Client: The target is a Rieske domain-containing protein from Alphaproteobacteria.

Target sequence: MAWHAVAKAEDVAEGTVRAASAAGIMLALYRIDGAFYATSDVCTHAFALLSDGYLDGDCIECPIHQALFHVPTGEVRSEPASVPLKTYPIRLEGDTLMVEIAED

Starting nanobody, numbered sequentially along the chain: QVQLQESGGGLVQAGGSLRLSCAGSGRSISDFMGAWFRQAPGKEREFVSSISADGRDLVYRDSVKGRFTIARDNAANAVYLQMNSLKPEDTAVYYCAAHDLRIGKMYWGQGTQVTVSS

Predicted complex (target, then binder):
Amino acid sequence: MAWHAVAKAEDVAEGTVRAASAAGIMLALYRIDGAFYATSDVCTHAFALLSDGYLDGDCIECPIHQALFHVPTGEVRSEPASVPLKTYPIRLEGDTLMVEIAED
Amino acid sequence: QVQLQESGGGLVQAGGSLRLSCAGSGRSISDFMGAWFRQAPGKEREFVSSISADGRDLVYRDSVKGRFTIARDNAANAVYLQMNSLKPEDTAVYYCAAHDLRIGKMYWGQGTQVTVSS
Repeated sequence: MAWHAVAKAEDVAEGTVRAASAAGIMLALYRIDGAFYATSDVCTHAFALLSDGYLDGDCIECPIHQALFHVPTGEVRSEPASVPLKTYPIRLEGDTLMVEIAED
Repeated sequence: QVQLQESGGGLVQAGGSLRLSCAGSGRSISDFMGAWFRQAPGKEREFVSSISADGRDLVYRDSVKGRFTIARDNAANAVYLQMNSLKPEDTAVYYCAAHDLRIGKMYWGQGTQVTVSS
């Protein structure tokens, strides 16, 4: 497990989602009610980027088939998805967001 | 781990067809989503098509719908892209990708050049 710098906190605005990457993983970064979260950026139903989707409260909607996921936990909230999103620990060090990813 | 090798690229006239192949090795990719991306000079890599592990959910970029068909053969550990009615704007390096949903890992091939002449 290793921590990777993925973005500046100021670049992830409240109520938004932003694409990032680290260690071969496509990541989505979120700021929701002042807290930061990280999930896989790839919808579990199809190759669609959640960072291109629609954040509504603490749920992210996939832009192609409208699969809905709970961002803090990765839980599926609607069809057609049936597999939860992978979530990643995230923390703020100074002004930089750090995400913990398993080493391969 | 997983290695992906594309083949089938080349030079073709507009209106022609090509079939791209992506062979997986090192381990099976039958449980992974398969995908094709492409990158034209001076542009960002863009999504082309994807196929679920069981082959039932197919997604296409709008500009290729009706012309391209993604397929997989899990016994051959392979993903394919049939490209018909090719246009000059389809010219790009095409990359195979496989996504292991369990660990969030994306594996990429080295790319194969497709050039469509007018």

Consultant: The structures and outcomes we discuss are a model's predictions, unverified by measurement.

Client: How does p.Met106Thr, in the binder's CDR3, stack up against the starting design?

Consultant: Far ahead in predicted binding. The start has no convincing docked position, whereas Thr106 makes a backbone-to-backbone hydrogen bond with target Gly24 and packs against target Met26 and Phe47. A compact side chain probably lets the backbones approach. This becomes the reference, the design each step builds on.

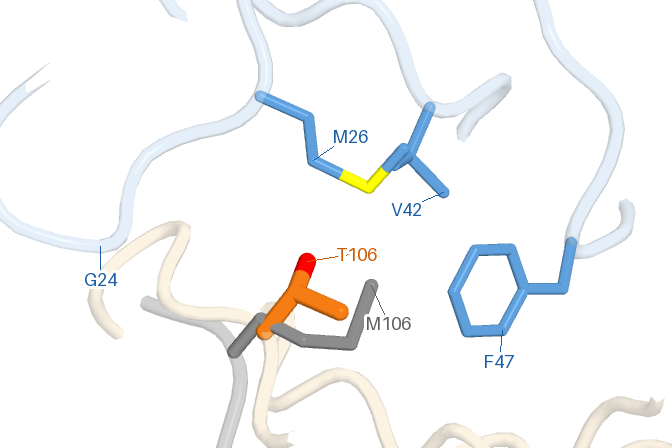
Close-up of p.Met106Thr, old side chain gray and new orange, with target Gly24, Met26, Val42 and Phe47 in blue. The close-ups each come from a single predicted structure, whose polar contacts are dashed; only those that persist from model to model count as bonds in the text.

Client: What happens to binding with p.Gly34Arg, p.Ser50Gln and p.Arg102Lys together?

Consultant: It likely goes down. CDR1 position 34 still just grazes target Phe47. In CDR2, Gln50 keeps serine's packing on that residue, adding a hydrogen bond to its backbone and contact with target Ala46. In CDR3, Lys102 loses a backbone hydrogen bond to target Lys86. No single mutation can be blamed, and none is kept.

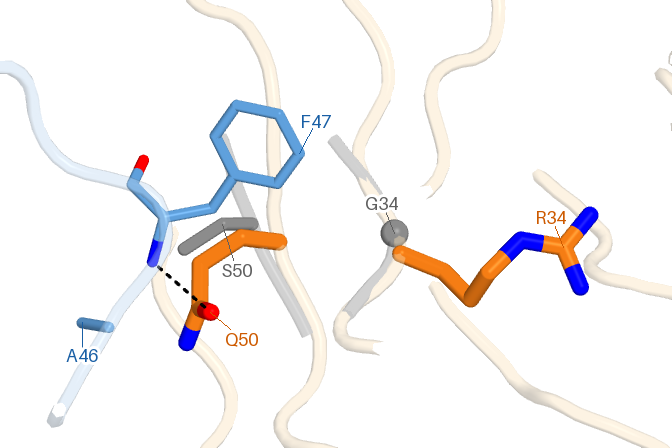
Close-up of p.Ser50Gln and p.Gly34Arg with target Ala46 and Phe47.

Client: With p.Met33Leu, p.His99Gln and p.Thr106Met, would the complex be more or less stable?

Consultant: Much less stable, the model predicts, with no reliable placement of the binder. In the reference, CDR1 Met33 rests on target Ala46 and Phe47, and CDR3 His99 on target Val42 and Phe47. Restoring Met106 is suspect, but all three mutations alter residues touching the same aromatic ring.

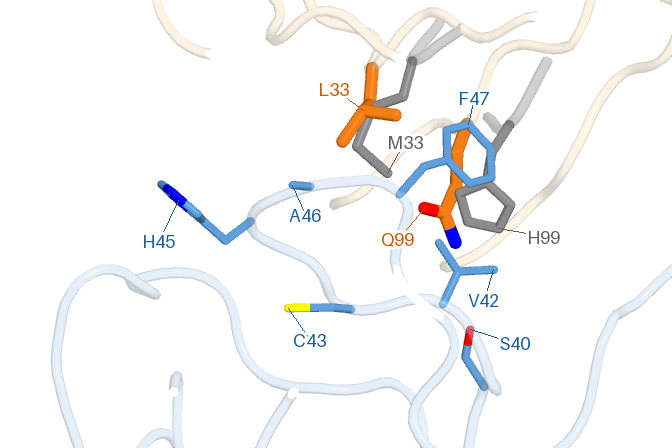
Close-up of p.Met33Leu and p.His99Gln with target Val42, Ala46 and Phe47.

Client: Should I prioritize p.Leu101His, in CDR3?

Consultant: No, predicted binding falls. Histidine keeps leucine's packing on target Thr44 and adds a hydrogen bond to its backbone. However, binder Ala97 leaves target Phe47, and Thr106 loses target Gly24 and Met26. The local gain seems to cost better contacts elsewhere.

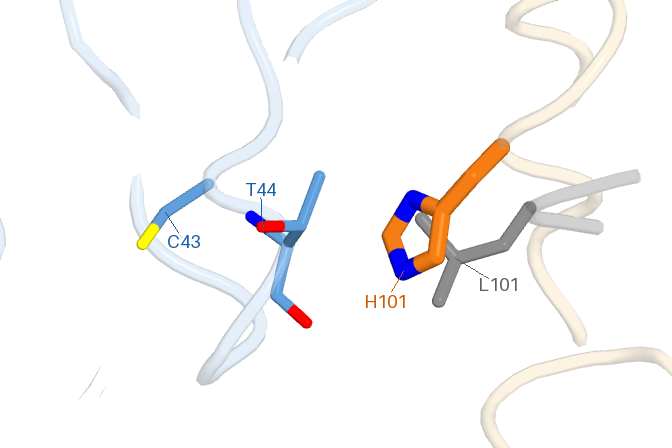
Close-up of p.Leu101His with target Cys43 and Thr44.

Client: Would p.Arg102Pro help or hurt the interaction?

Consultant: Neither, really, in the prediction. The backbone hydrogen bond to target Lys86 gives way to a glancing contact, which suggests that bond contributes little. The reference stays.

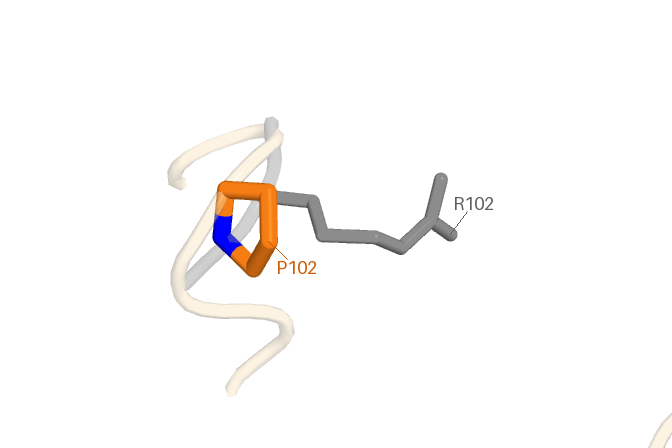
Close-up of p.Arg102Pro, with no target residue near enough to draw.

Client: How does p.His99Ile compare with the reference?

Consultant: Far behind in modelled binding, with no dependable docking. Histidine's flat, polar ring lies against target Val42 and Phe47, and branched isoleucine apparently cannot replace it. Hydrophobicity alone seems insufficient here.

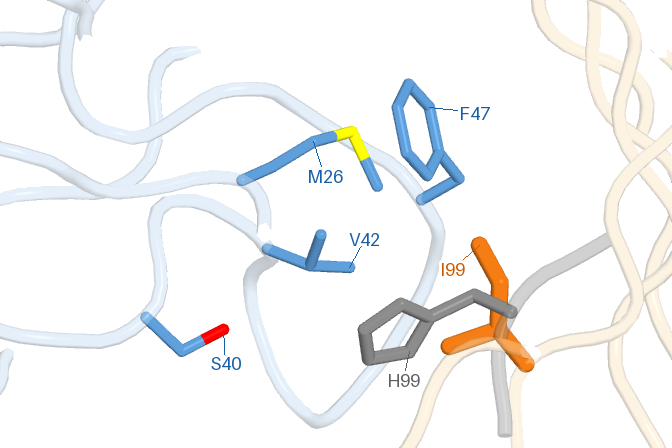
Close-up of p.His99Ile with target Met26, Val42 and Phe47.

Client: What happens to binding with p.Met33Leu, p.Gly34Leu and p.Thr106Met?

Consultant: It likely drops sharply. Leu33 retains target Ala46 and Phe47, while Leu34 has no lasting contact. Met106 packs on target Met26 and Phe47 but lacks the bond to Gly24. Binder Asp57 gains a hydrogen bond to target His45, yet Ala97 and His99 leave target Phe47, and Trp108 leaves target Met26. Met106 is again a plausible, unisolated cause.

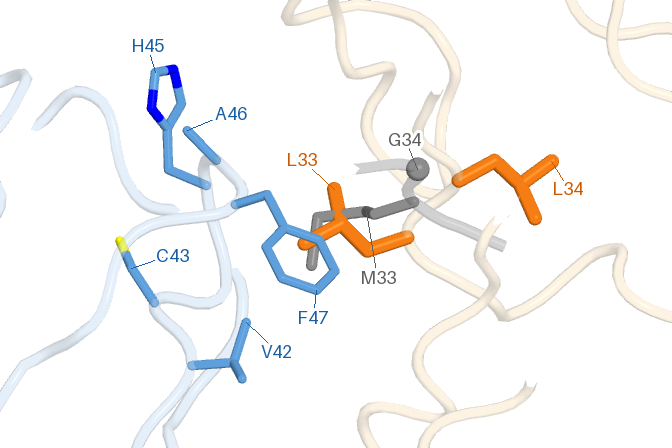
Close-up of p.Met33Leu and p.Gly34Leu with target Val42, Ala46 and Phe47.

Client: Would p.Arg102Ser make the complex more or less stable?

Consultant: About equally stable, as computed. Serine loses the bond to target Lys86 and makes no steady replacement, so this contact again looks dispensable. The reference keeps arginine.

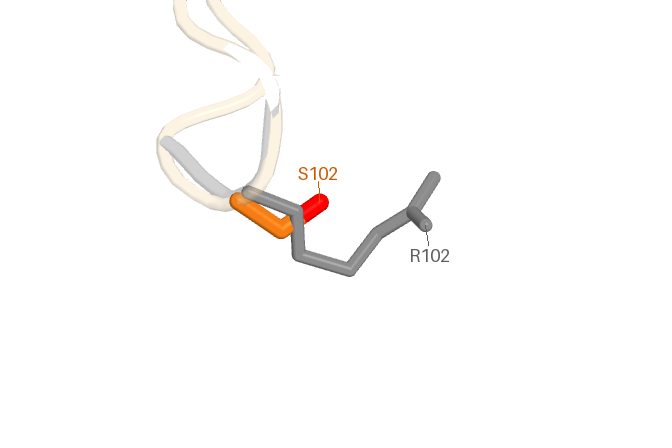
Close-up of p.Arg102Ser, with no target residue near enough to draw.

Client: Should I prioritize p.Leu101Met?

Consultant: No, binding is expected to fall. Both side chains pack on target Thr44, so the contacts don't explain the loss. Leucine outperforms both replacements and stays.

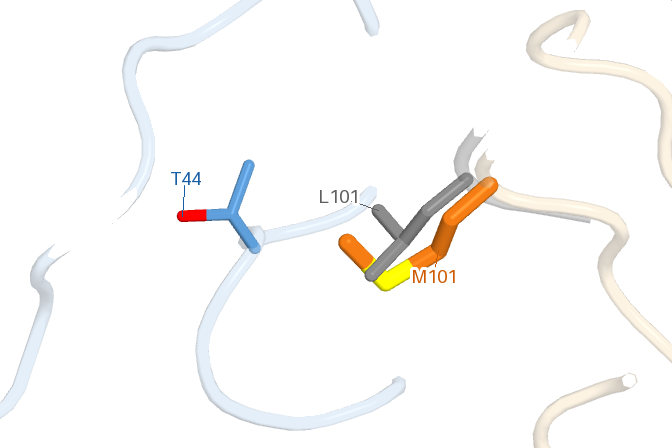
Close-up of p.Leu101Met with target Thr44.

Client: Would p.Thr106Tyr help or hurt?

Consultant: It is predicted to hurt badly. The model no longer settles on a complex, where threonine met target Gly24, Met26 and Phe47. Like methionine, tyrosine may be too large for this close backbone approach.

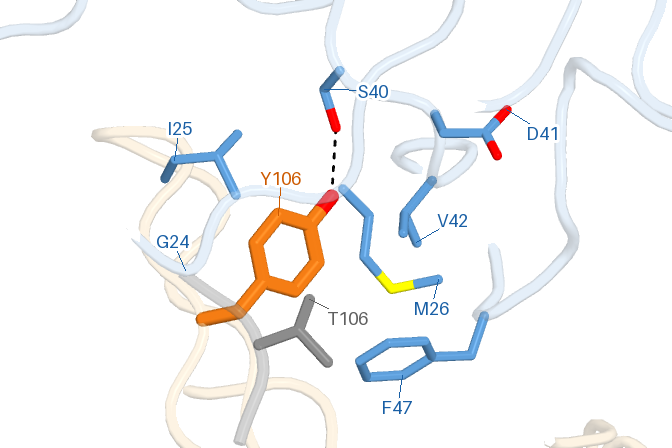
Close-up of p.Thr106Tyr with target Gly24, Met26 and Phe47.

Client: How does p.Gly34Leu alone stack up against the reference?

Consultant: Ahead in predicted binding, and it becomes the reference. Both residues merely brush target Phe47, so contacts offer no explanation; leucine may steady the nanobody itself. The earlier loss in a combination containing Leu34 probably came from the accompanying mutations.

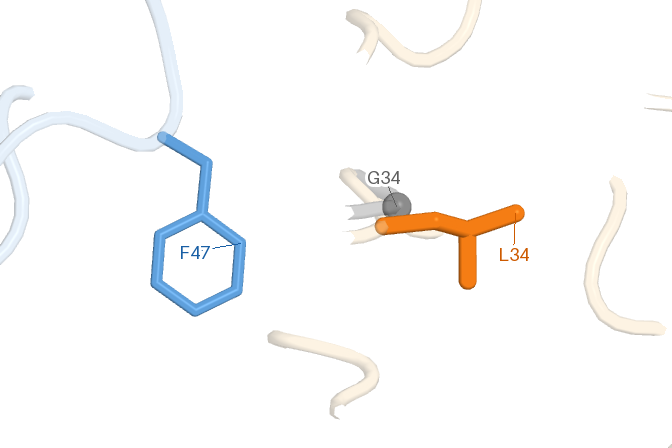
Close-up of p.Gly34Leu with target Phe47.

Client: What happens to binding with p.Asp57Thr, p.Gly104Leu and p.Lys105Arg?

Consultant: It likely goes up, and all three are carried forward. In CDR3, Leu104 packs against target Lys86, which glycine only skimmed, plausibly using lysine's hydrocarbon stem. Arg105 keeps the salt bridge to target Asp104 but loses packing on target Ile25. CDR2 position 57 stays marginal, brushing target Ala46 and His65 instead of His45 and His65. Binder Leu101 leaves target Thr44. The credit can't be divided.

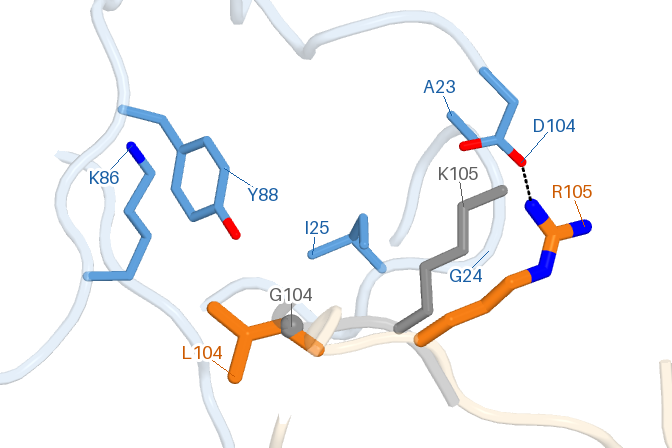
Close-up of p.Lys105Arg and p.Gly104Leu with target Ile25, Lys86 and Asp104.

Client: With p.Ile103Thr, in CDR3, would the complex be more or less stable?

Consultant: More stable, by prediction, making this the reference. Either residue only grazes target Ile25, and binder Phe37 loses contact with target Met26, so the gain isn't evident from contacts. A polar side chain may suit a largely unburied position.

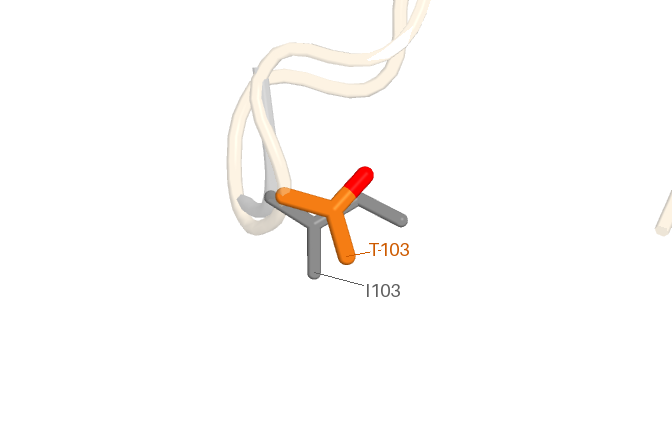
Close-up of p.Ile103Thr, with no target residue near enough to draw.

Client: Should I prioritize the combination of p.Ala35Gly, p.Leu104Asn and p.Thr106Gly?

Consultant: No, predicted binding falls steeply. CDR1 Gly35 hardly reaches target Phe47, where alanine packed. Gly106 keeps the bond to target Gly24 but loses Met26. Asn104 still meets target Lys86, and Leu101 regains target Thr44. Removing two small packing side chains may loosen the fit, though no mutation is isolated.

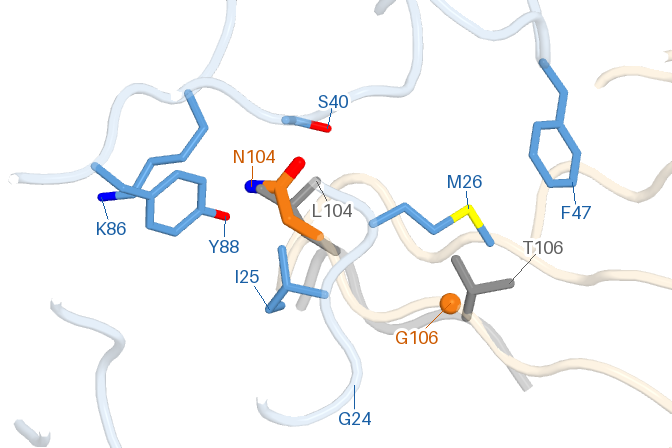
Close-up of p.Leu104Asn and p.Thr106Gly with target Gly24, Met26 and Lys86.

Client: Would p.Ile29Leu, in CDR1, help or hurt?

Consultant: Neither, the model suggests. Position 29 has no lasting target contact with either side chain. Binder Phe37 regains target Met26 without evident benefit, and the reference stands.

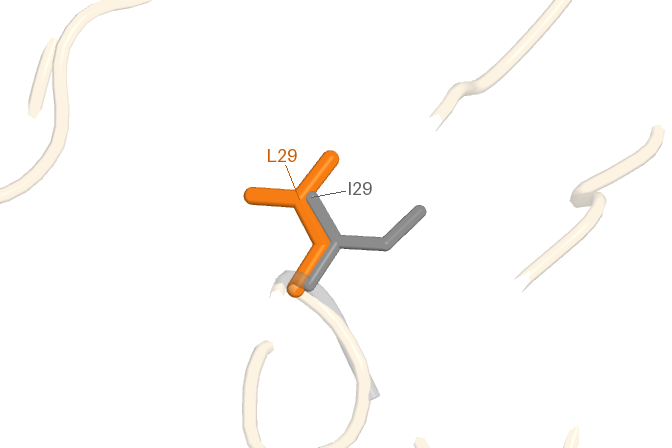
Close-up of p.Ile29Leu, with no target residue near enough to draw.

Client: How does p.Arg102Ser compare on the current reference?

Consultant: Roughly level in predicted binding, so it isn't kept. By now neither arginine nor serine holds the target. Binder Phe37 picks up target Met26 and binder Glu44 forms a salt bridge with target Arg18, to no clear advantage.

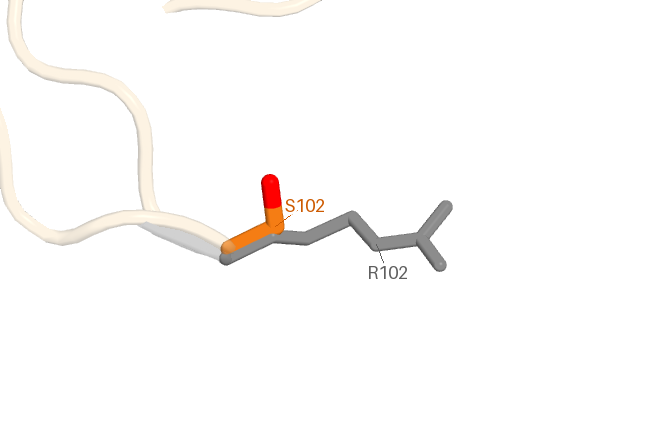
Close-up of p.Arg102Ser, with no target residue near enough to draw.

Client: What happens to binding with p.Met33Val?

Consultant: It likely stays put. The shorter valine keeps target Phe47 but loses Ala46, and binder Ala97 leaves target Phe47. Perhaps in compensation, binder Phe37 meets target Met26, and the binder's own Phe47 packs on target Phe47 and Leu49. Methionine remains.

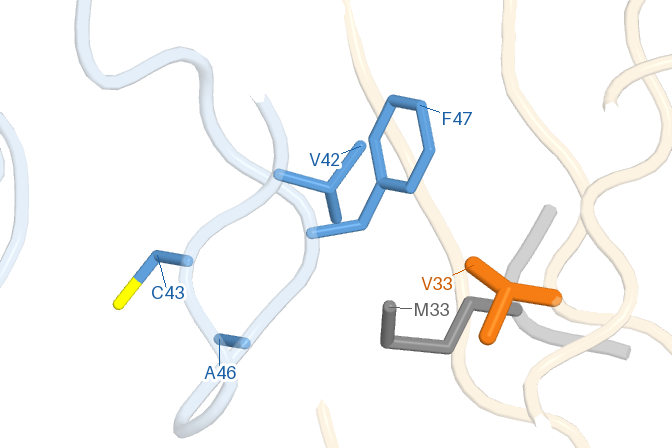
Close-up of p.Met33Val with target Ala46 and Phe47.

Client: Would p.Ala53Pro, in CDR2, make the complex more or less stable?

Consultant: About equally stable, as modelled. Neither residue engages the target steadily, and the loop seems to tolerate proline's rigidity. The reference is unchanged.

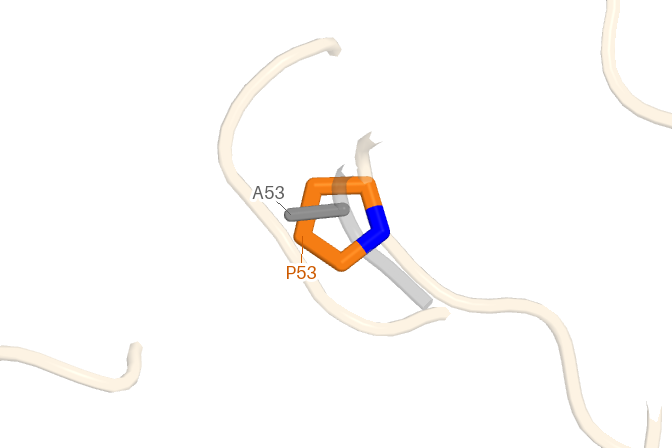
Close-up of p.Ala53Pro, with no target residue near enough to draw.

Client: Should I prioritize p.Ser50Arg?

Consultant: No, predicted binding falls sharply, and the docking becomes uncertain. Ser50 now both packs on target Phe47 and hydrogen-bonds to its backbone. Long, charged arginine probably fits poorly beside that ring. Glutamine here also belonged to a losing variant, although with other mutations.

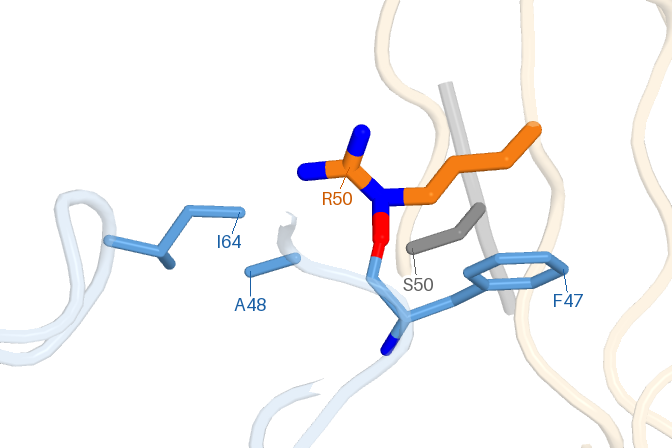
Close-up of p.Ser50Arg with target Phe47, Ala48 and Ile64.

Client: Which design comes out best overall?

Consultant: The one carrying p.Gly34Leu, p.Asp57Thr, p.Ile103Thr, p.Gly104Leu, p.Lys105Arg and p.Met106Thr. Its predicted binding is far better than the start's, with a confidently modelled interface.

Final sequence: QVQLQESGGGLVQAGGSLRLSCAGSGRSISDFMLAWFRQAPGKEREFVSSISADGRTLVYRDSVKGRFTIARDNAANAVYLQMNSLKPEDTAVYYCAAHDLRTLRTYWGQGTQVTVSS

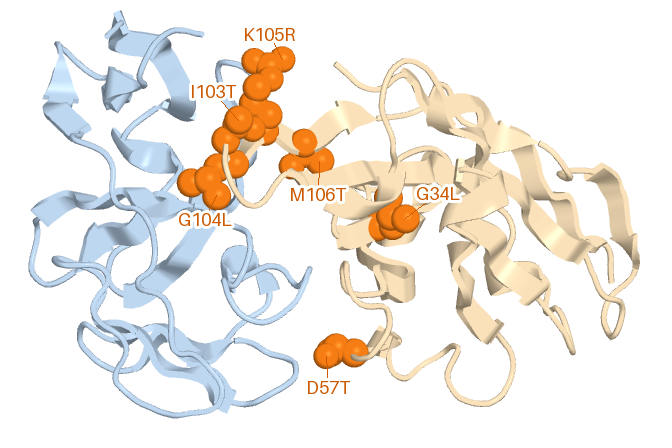
The whole final complex, target pale blue and binder pale orange, with side chains that differ from the start as orange spheres.

Client: What does this target want from a binder?

Consultant: The predictions favor a close fit around target Phe47, supplied by binder Met33, Ala35, Phe37, Ser50, Ala97 and His99. Keep histidine at 99, which also covers target Val42, and small side chains at 35 and 50, though the evidence at 35 comes from a combination. Valine can serve at 33. Nearby, Phe37 meets target Leu49 and Val59 meets target Ile64.

They also favor compact threonine at 106, pairing its backbone with target Gly24 and joining Trp108 against target Met26. Alongside, Leu104 rests on target Lys86, while positively charged Arg105 pairs with target Asp104 and hydrogen-bonds to the backbone of target Ala23. Leu34 and Thr103 help despite minimal contact, and positions 29, 53 and 102 look tolerant.

The predictions argue against methionine or tyrosine at 106, isoleucine at 99, arginine at 50, histidine or methionine at 101, and any new hydrogen bond that comes at the expense of the contacts around target Phe47 and Gly24.